# Shaping a Helical Minibinder to a PIN Domain

The target is a PIN domain-containing protein from Balneolaceae, possibly a single domain of a longer chain. Its binding site combines a hydrophobic patch, built largely from helices and strands, with polar and charged edges.

Target sequence: MTFLDTNICLDLLAKRSPWHEDAEQLVAFHIKKSMKLGVSTISIPILTFLLKRYHKEIDTKNVLCNLIKFIGLLDVNRKMTEAAINSTWKDIEDCMQYECARYHNALMIITRNKQDFNQSEIPVMTSAEWVKEFCN

The binder has 72 residues and meets the site with its third helix.

Starting binder: SIRELMAEVEPEDLRRILMEFAESLRRVAERAGRMSEEEVERELFQPFYVFVAKLMRARHRARRRRAAAERQ

Structure prediction before any mutation:
């Protein structure tokens, strides 16, 4: 399973240039190869806020409903949350995503900002790096 | 590159990862006679993805061990 950071999902849903093209190619390749994608439950309220505030033309509930049809929605429990609060990670939200990815046995984390995951034991790539490595 | 990944991992980790990959490939090969070329390519990609991800993780561990040794 390949885990998507919230910013990758936003690139897809809001078609944010230039990053959405590689993210779309990454998703299309996963579908083509029958490979699993995952996103944390905590990403949904963040995406809702960002889409409603900065992309008012988008039907937020509709695009989120469609997203989770082919990207697995992964639970974040109390134990993962407590681990994030008690961690050395600067950003609690990023650590909660990491704990979610770890619990659900992610092979790879995809993000726009690799430095946010610099303490990850799971491999971290950008969408562009992933496409370069696996799609060519 | 995969070659560079393999060069950076500890020998014990590399051996284990290679053996797991070889076993996964063997299982696909046993089924290949019943599959189209496209199906075989699809079936081979998941083992390959696991292989690369495990190499990247093992490289990260090796880099951390070397960094820790240099600080002592």
């Amino acid at each position: 399973m390949t885990f998507l950071d919230t910013n990758i999902c936003l690139d897809l849903l809001a078609k944010r240039s230039p990053w959405h093209e590689d993210a779309e190619q990454l998703v299309a390749f996963h579908i083509k190869k029958s490979m699993k994608l995952g996103v944390s439950t905590i990403s949904i309220p963040i995406l809702t806020f960002l889409l409603k505030r900065y992309h008012k033309e988008i039907d937020t509930k509709n695009v989120l409903c469609n997203l989770i049809k082919f990207i697995g929605l992964l639970d974040v429990n109390r134990k993962m949350t407590e681990a994030a609060i008690n961690s050395t990670w600067k950003d609690i939200e990023d650590c909660m995503q990491y704990e979610c990815a770890r619990y659900h046995n992610a092979l790879m984390i995809i993000t726009r900002n690799k430095q946010d995951f610099n303490q990850s034991e799971i491999p971290v790539m950008t969408s562009a790096e992933w496409v370069k490595e696996f799609c060519n | 590159s995969i070659r560079e990944l393999m060069a950076e991992v500890e020998p014990e980790d590399l051996r284990r990862i290679l053996m797991e990959f070889a076993e996964s490939l063997r299982r696909v090969a046993e089924r290949a006679g019943r599959m189209s070329e496209e199906e075989v390519e699809r079936e081979l990609f998941q083992p390959f993805y696991v292989f690369v991800a495990k190499l990247m993780r093992a490289r990260h561990r090796a880099r951390r061990r070397r960094a820790a040794a240099e600080r002592q």

All structures and outcomes here come from computational prediction, and none is measured in a laboratory. Each design modifies the parent sequence, meaning the best so far, and its swaps carry forward only if it improves on that parent. Swapped residues belong to the binder, and the residues they touch belong to the target.

## The aromatic center and its flanks

The first design combines Glu41Asp and Tyr49Phe. Glu41 grazes target Lys33, while Tyr49 lies in the hydrophobic patch and hydrogen-bonds to Thr2 and Trp130. Where these swaps are made, predicted affinity slips. Asp41 gains a salt bridge to Lys33, but Phe49 lacks the hydroxyl needed for both hydrogen bonds, probably the greater cost.

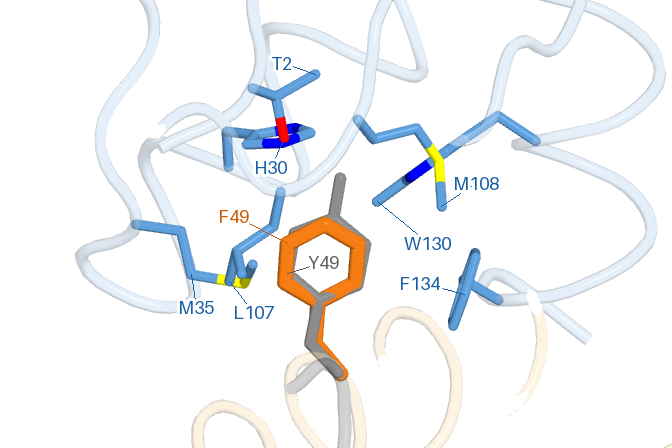
Tyr49Phe, with the old side chain gray, the new one orange, and target residues including Thr2 and Trp130 blue. Each close-up shows one of several predicted models, with close polar atoms joined by dashes; only those that persist from model to model count as bonds in the text.

Gln46Arg replaces a residue that brushes target Met35 and Leu107, and Arg57Lys replaces one that touches Pro123 and pairs with Glu121. This variant is expected to bind on par with the parent sequence. Arg46 finds no lasting partner and Lys57 keeps only Pro123, suggesting that this salt bridge is dispensable.

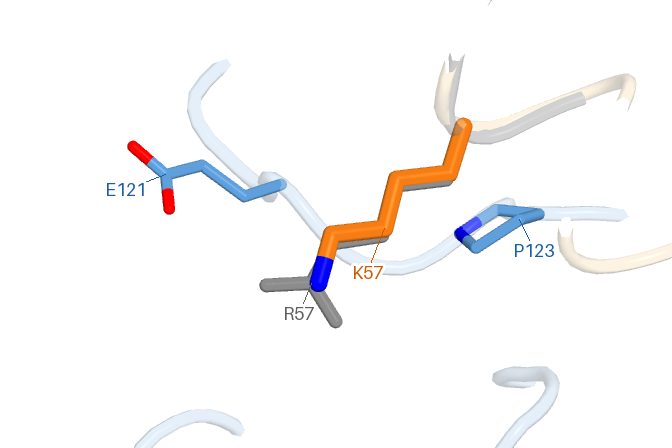
Arg57Lys beside target Glu121 and Pro123.

Phe45Pro and Val52Ile now accompany Tyr49Phe. Phe45 nestles among target Phe29, Lys33, Met35 and Phe134, and Val52 also meets Phe134. Next to the parent sequence, the variant is predicted to bind far worse. Pro45 loses Met35 and Phe134, the tyrosine's hydrogen bonds disappear, and binder Arg57 releases Glu121. Proline may also distort the helix.

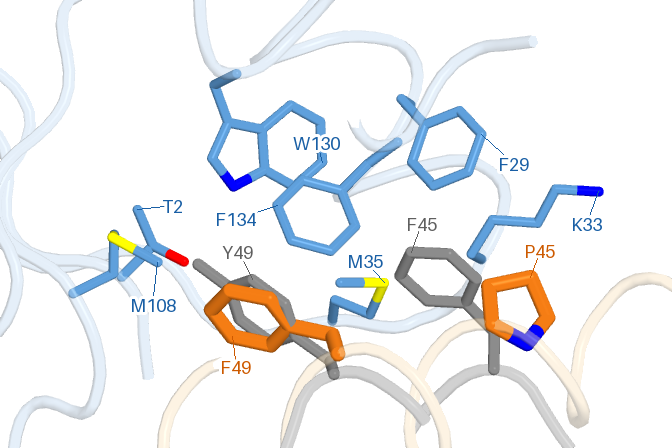
Tyr49Phe and Phe45Pro against target Phe29, Met35, Trp130 and Phe134.

Gln46Ser, Val52Ala and His60Tyr alter the lightly engaged glutamine, the valine on target Phe134, and a histidine that skims Ser120 and Glu121. Together they decrease the binder's computed affinity. Tyr60 settles against both loop residues and Ala52 still reaches Phe134, while Ser46 makes no stable contact. The contacts do not clearly explain the decline.

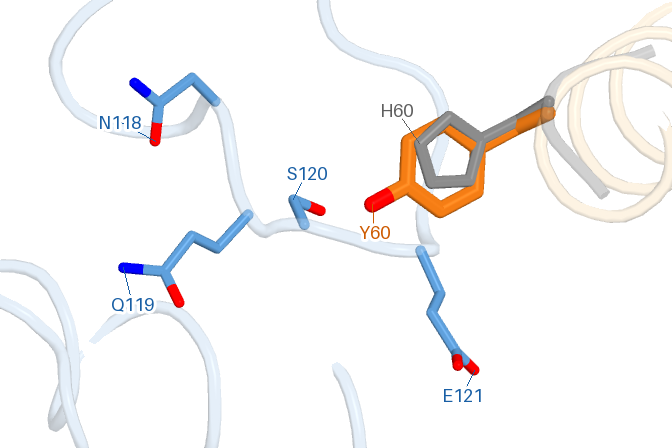
His60Tyr along the target loop from Asn118 to Glu121.

Arg42Asn, Val50Gly and Met56Gln come next. Arg42 rests on target Lys33, Val50 grazes Leu107, and Met56 covers Met108, Pro123 and Met125. With these swaps, modelled affinity drops sharply. Asn42 adds a hydrogen bond to Lys33, but Gln56 retains only Pro123. Lost hydrophobic packing and a helix-loosening glycine could both contribute.

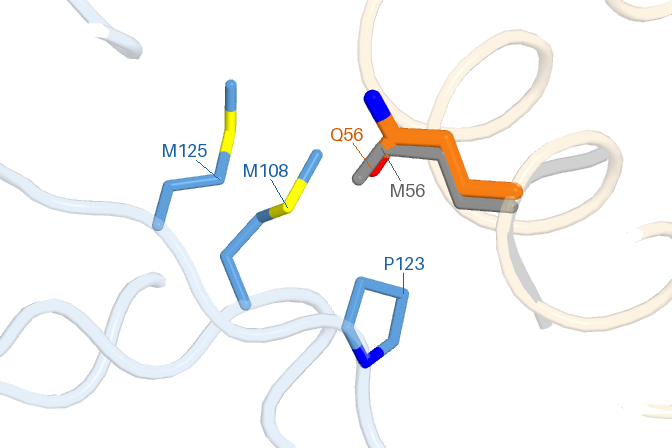
Met56Gln near target Met108, Pro123 and Met125.

## The surface around target Phe29 and Phe134

Phe45Trp and Phe48Asp replace two rings that both touch target Phe134. The variant is expected to show much weaker binding than the parent sequence. Trp45 keeps the old contacts and adds Trp130, whereas Asp48 disengages. The larger ring may fit awkwardly, or a carboxylate may be unwelcome beside this nonpolar surface.

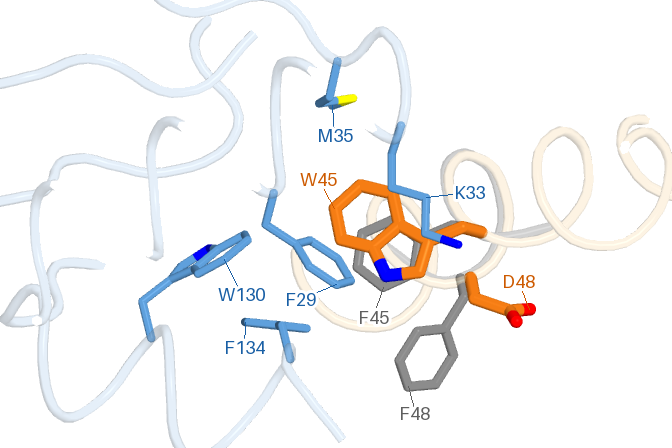
Phe45Trp and Phe48Asp around target Phe29, Trp130 and Phe134.

Phe45Leu changes the ring on target Phe29 again, and Ala53His enlarges a residue lying against Leu107. Compared with the parent sequence, this design is predicted to bind far worse. No reliable bound arrangement emerges, so crowding by histidine and loss of aromatic packing remain conjectures.

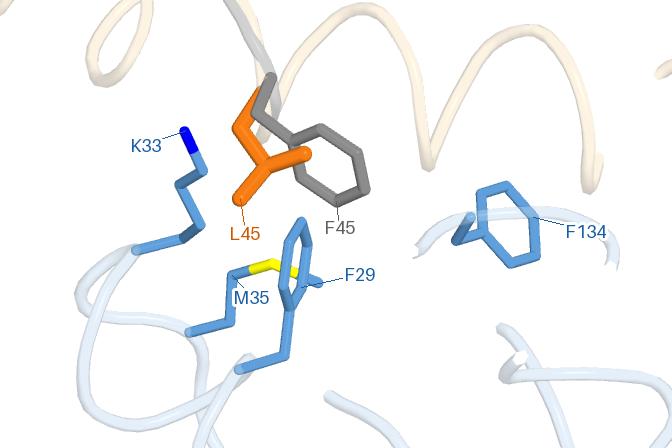
Phe45Leu laid onto the parent's pose, near target Phe29, Lys33, Met35 and Phe134.

Phe45Met, Val50Leu and Met56Thr alter residues facing target Phe29, Leu107 and Met108, respectively. The combination greatly decreases predicted affinity. Again the binder cannot be placed with confidence, perhaps because two hydrophobic anchors change at once.

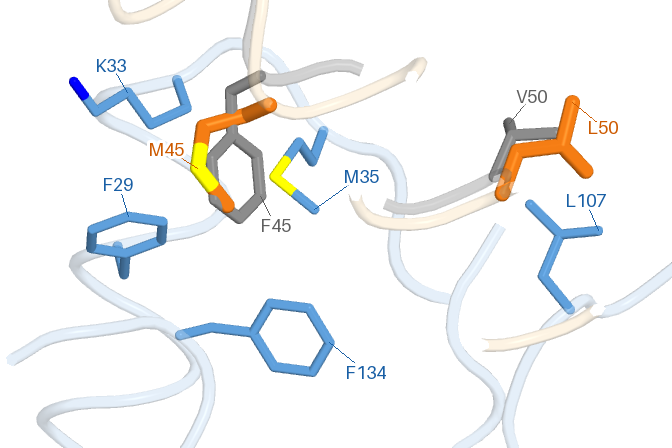
Phe45Met and Val50Leu with target Phe29, Met35, Leu107 and Phe134.

## The charged edges and target Pro123

Glu41Gln removes a charge near target Lys33, and Arg64Glu reverses one that pairs with Glu121. Where both swaps are made, computed affinity is preserved. Gln41 still brushes Lys33 and Glu64 has no steady partner, so the salt bridge at position 64 seems to contribute little in this setting.

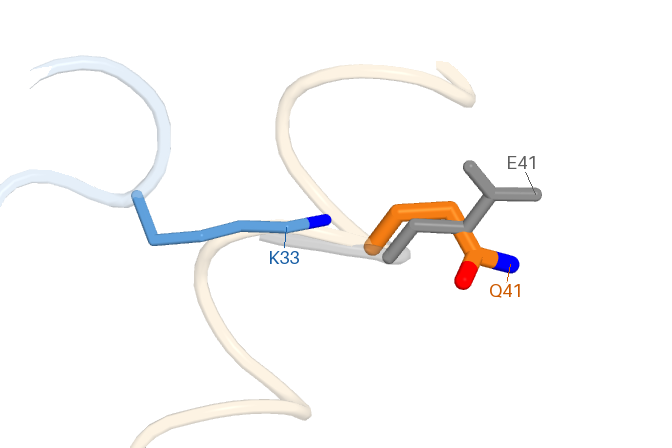
Glu41Gln beside target Lys33.

Met56Lys and His60Ile replace the methionine on target Met108, Pro123 and Met125 and the histidine near Ser120 and Glu121. The variant is expected to show stronger binding, and it becomes the parent sequence. Lys56 keeps Met108 and Pro123 while forming a salt bridge to Glu133, and Ile60 lies against Glu121 and Pro123. Binder Arg64 gains hydrogen bonds to the backbone of Gln119 and Ser120, although binder Arg57 loses its salt bridge.

Lysine plausibly suits this boundary because its hydrocarbon stem covers nonpolar surface while its charged tip reaches an acid. Neither swap is tested alone, however, so the gain belongs to the pair.

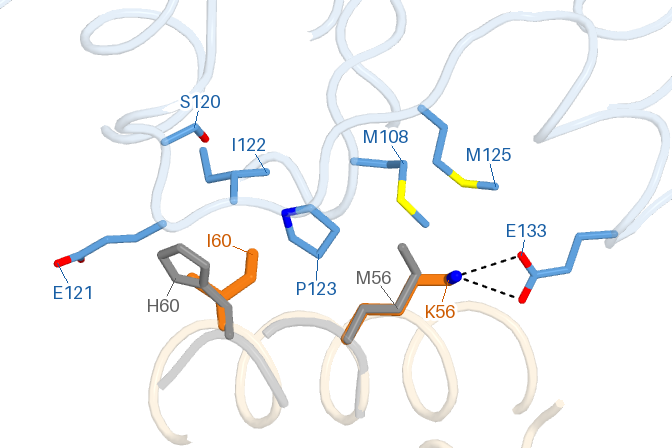
Met56Lys and His60Ile among target Met108, Glu121, Pro123 and Glu133.

Arg42Glu, Lys56Glu and Arg64Lys change the partners of target Lys33, Glu133 and the Gln119–Ser120 backbone. Next to the new parent sequence, the variant is predicted to bind far worse. Glu56 loses Met108 and Glu133, Glu42 stays on Lys33, and Lys64 trades its Ser120 bond for a salt bridge with Glu121. Repulsion between binder Glu56 and target Glu133 is a likely contributor.

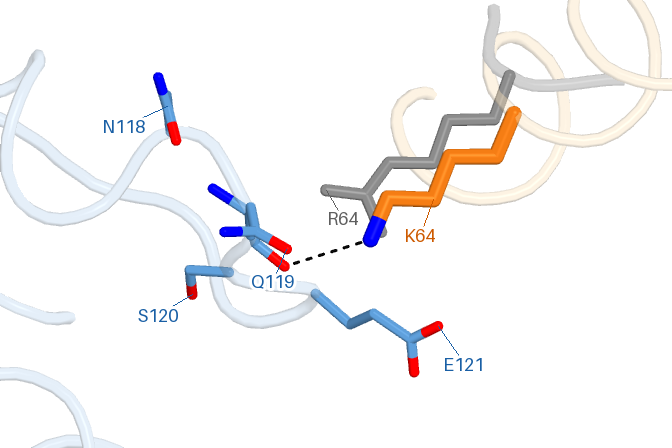
Arg64Lys beside target Gln119, Ser120 and Glu121.

## The hydrophobic patch and its neighbors

Phe45Tyr, Val50Leu and Arg64Thr alter the ring on target Met35 and Phe134, the valine now resting on Leu107, and the arginine bonded to the loop backbone. These swaps greatly decrease the binder's modelled affinity. Tyr45 hydrogen-bonds to Lys33 but leaves Met35 and Phe134, Leu50 keeps Leu107, and Thr64 disengages. The added hydroxyl may draw the ring out of its seat.

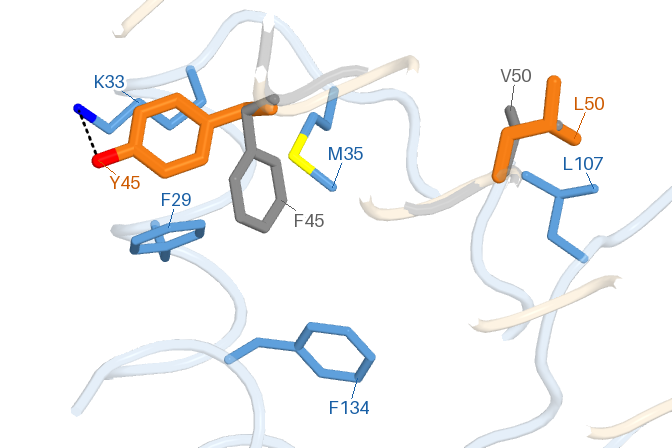
Phe45Tyr and Val50Leu near target Lys33, Met35, Leu107 and Phe134.

Arg42Lys, Phe45Ile and Lys56Ile replace residues touching target Lys33, Phe134 and Glu133, respectively. Where they are made, predicted affinity falls. Lys42 adds a hydrogen bond to Ser34, but Ile45 misses Phe134, Ile56 keeps only Pro123, and binder Ile60 loses Pro123. Branched isoleucine probably lacks the reach of the side chains it replaces.

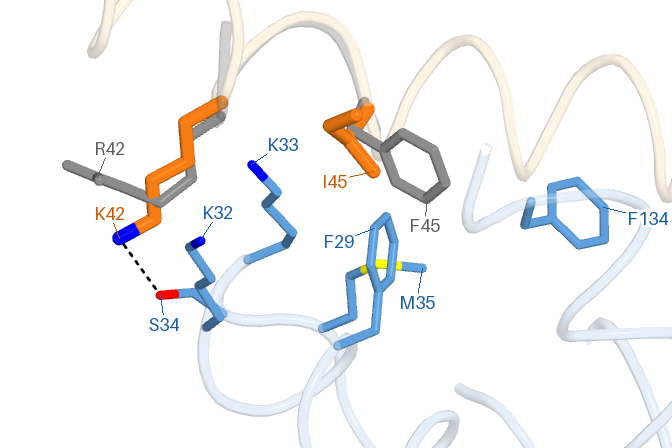
Phe45Ile and Arg42Lys with target Phe29, Lys33, Ser34 and Phe134.

Tyr49Ser, Lys56Phe and Arg57Leu change the tyrosine bonded to target Thr2 and Trp130 and two residues on Pro123. The variant is expected to bind much more weakly than the parent sequence. Its placement is too uncertain to assign contacts, though removing both the central ring and the partner of Glu133 is a plausible cause.

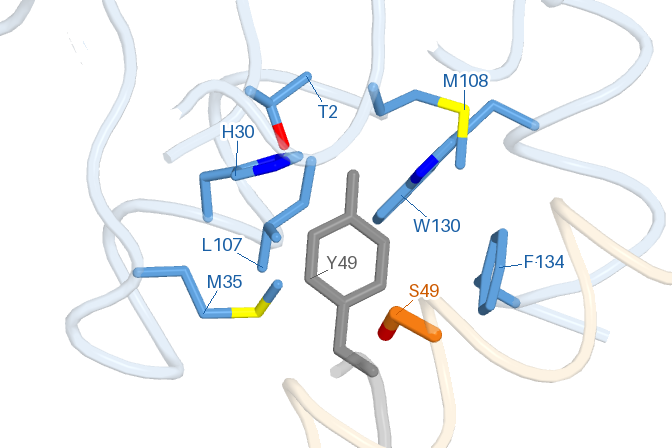
Tyr49Ser amid target Thr2, Met35, Met108 and Trp130.

## The rim at target Lys33 and the adjoining patch

Arg42Gln and Gln46Lys replace a residue on target Lys33 and one that skims Met35 and Leu107. Next to the parent sequence, the variant is predicted to bind about equally well. Gln42 and Lys46 hydrogen-bond to the backbone of Lys32 and Ser34, respectively, but such bonds may do little more than replace bonds to water.

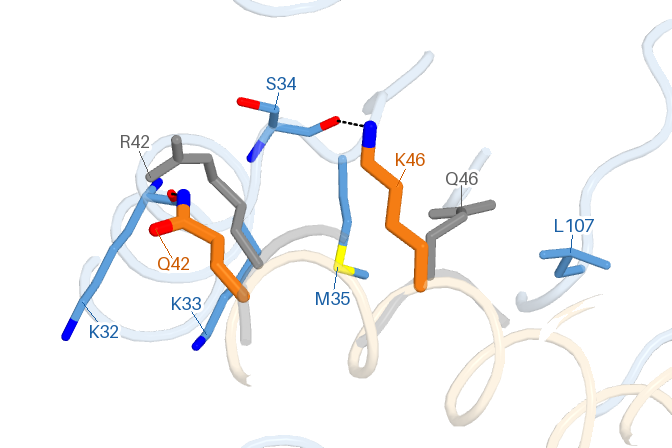
Arg42Gln and Gln46Lys along target Lys32, Lys33, Ser34 and Met35.

Phe45Met, Tyr49Phe and Val52Lys alter three residues that share target Phe134. Together they sharply decrease computed affinity. Met45 loses Met35 and Phe134, and Phe49 lacks the hydrogen bonds, although Lys52 still touches Phe134. Binder Phe48 and Lys56 also slip off Phe134 and Met108, respectively, suggesting a wider loosening.

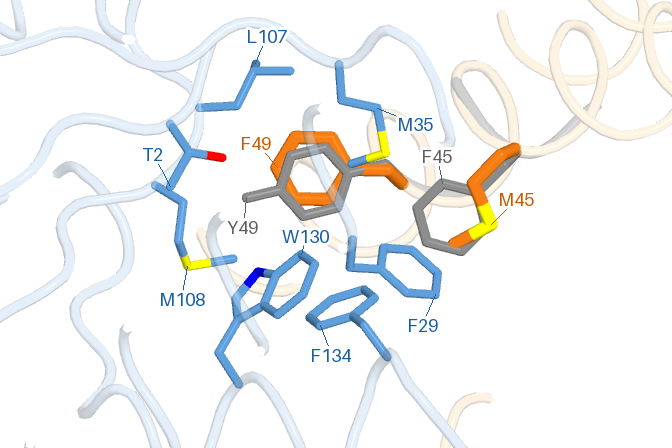
Tyr49Phe and Phe45Met against target Thr2, Met35, Trp130 and Phe134.

Glu37Pro, Arg42Gln and Pro47Ala change the arginine on target Lys33 and two residues with no regular target contact. With these swaps, predicted affinity climbs, and all three are kept. Gln42 bonds to the backbone of Lys32, and the binder's unchanged Gln46 now bonds to that of Lys33 and Ser34.

Pro37 and Ala47 remain out of contact. Because Arg42Gln also appears in a design with no gain, helix shape may matter here: proline is tolerated near the start of a helix but disrupts its middle. The individual effects remain unresolved.

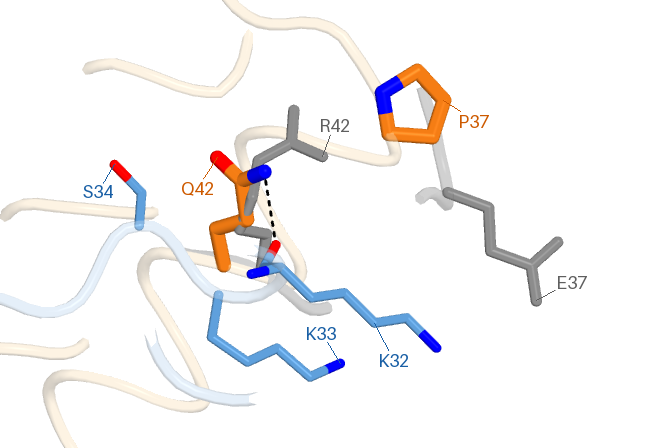
Arg42Gln and Glu37Pro, shown with target Lys32, Lys33 and Ser34.

## The whole interface

The best design carries Glu37Pro, Arg42Gln, Pro47Ala, Met56Lys and His60Ile, and is predicted to bind far better than the starting binder, with a confidently modelled interface.

Final binder: SIRELMAEVEPEDLRRILMEFAESLRRVAERAGRMSPEEVEQELFQAFYVFVAKLKRARIRARRRRAAAERQ

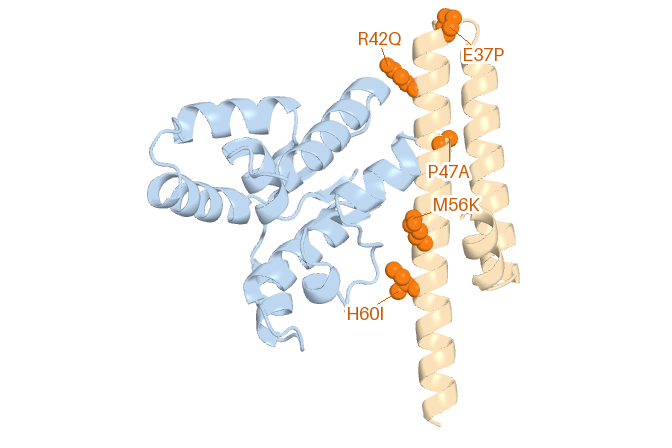
The final complex, with the target pale blue, the binder pale orange, and side chains that differ from the start as orange spheres.

The predictions favor a helix with two aromatic anchors: Phe45, spanning target Phe29, Met35 and Phe134, and Tyr49, whose hydroxyl reaches target Thr2 and Trp130. Binder Val50, Val52 and Ala53 supply compact nonpolar packing around them. Farther along, the favored pairing is a long, positive side chain at position 56, reaching target Met108 and Glu133, with a hydrophobic one at 60 against target Pro123. Binder Gln42, Gln46 and Arg64 offer hydrogen bonds to the target backbone, although these edge positions, like 41 and 57, tolerate some change.

Since every design combines swaps, the cautions are inferences. The predictions argue against replacing either aromatic anchor, putting an acid at binder position 48 or 56, giving up the contact with target Met108, or placing proline or glycine in the middle of the binding helix.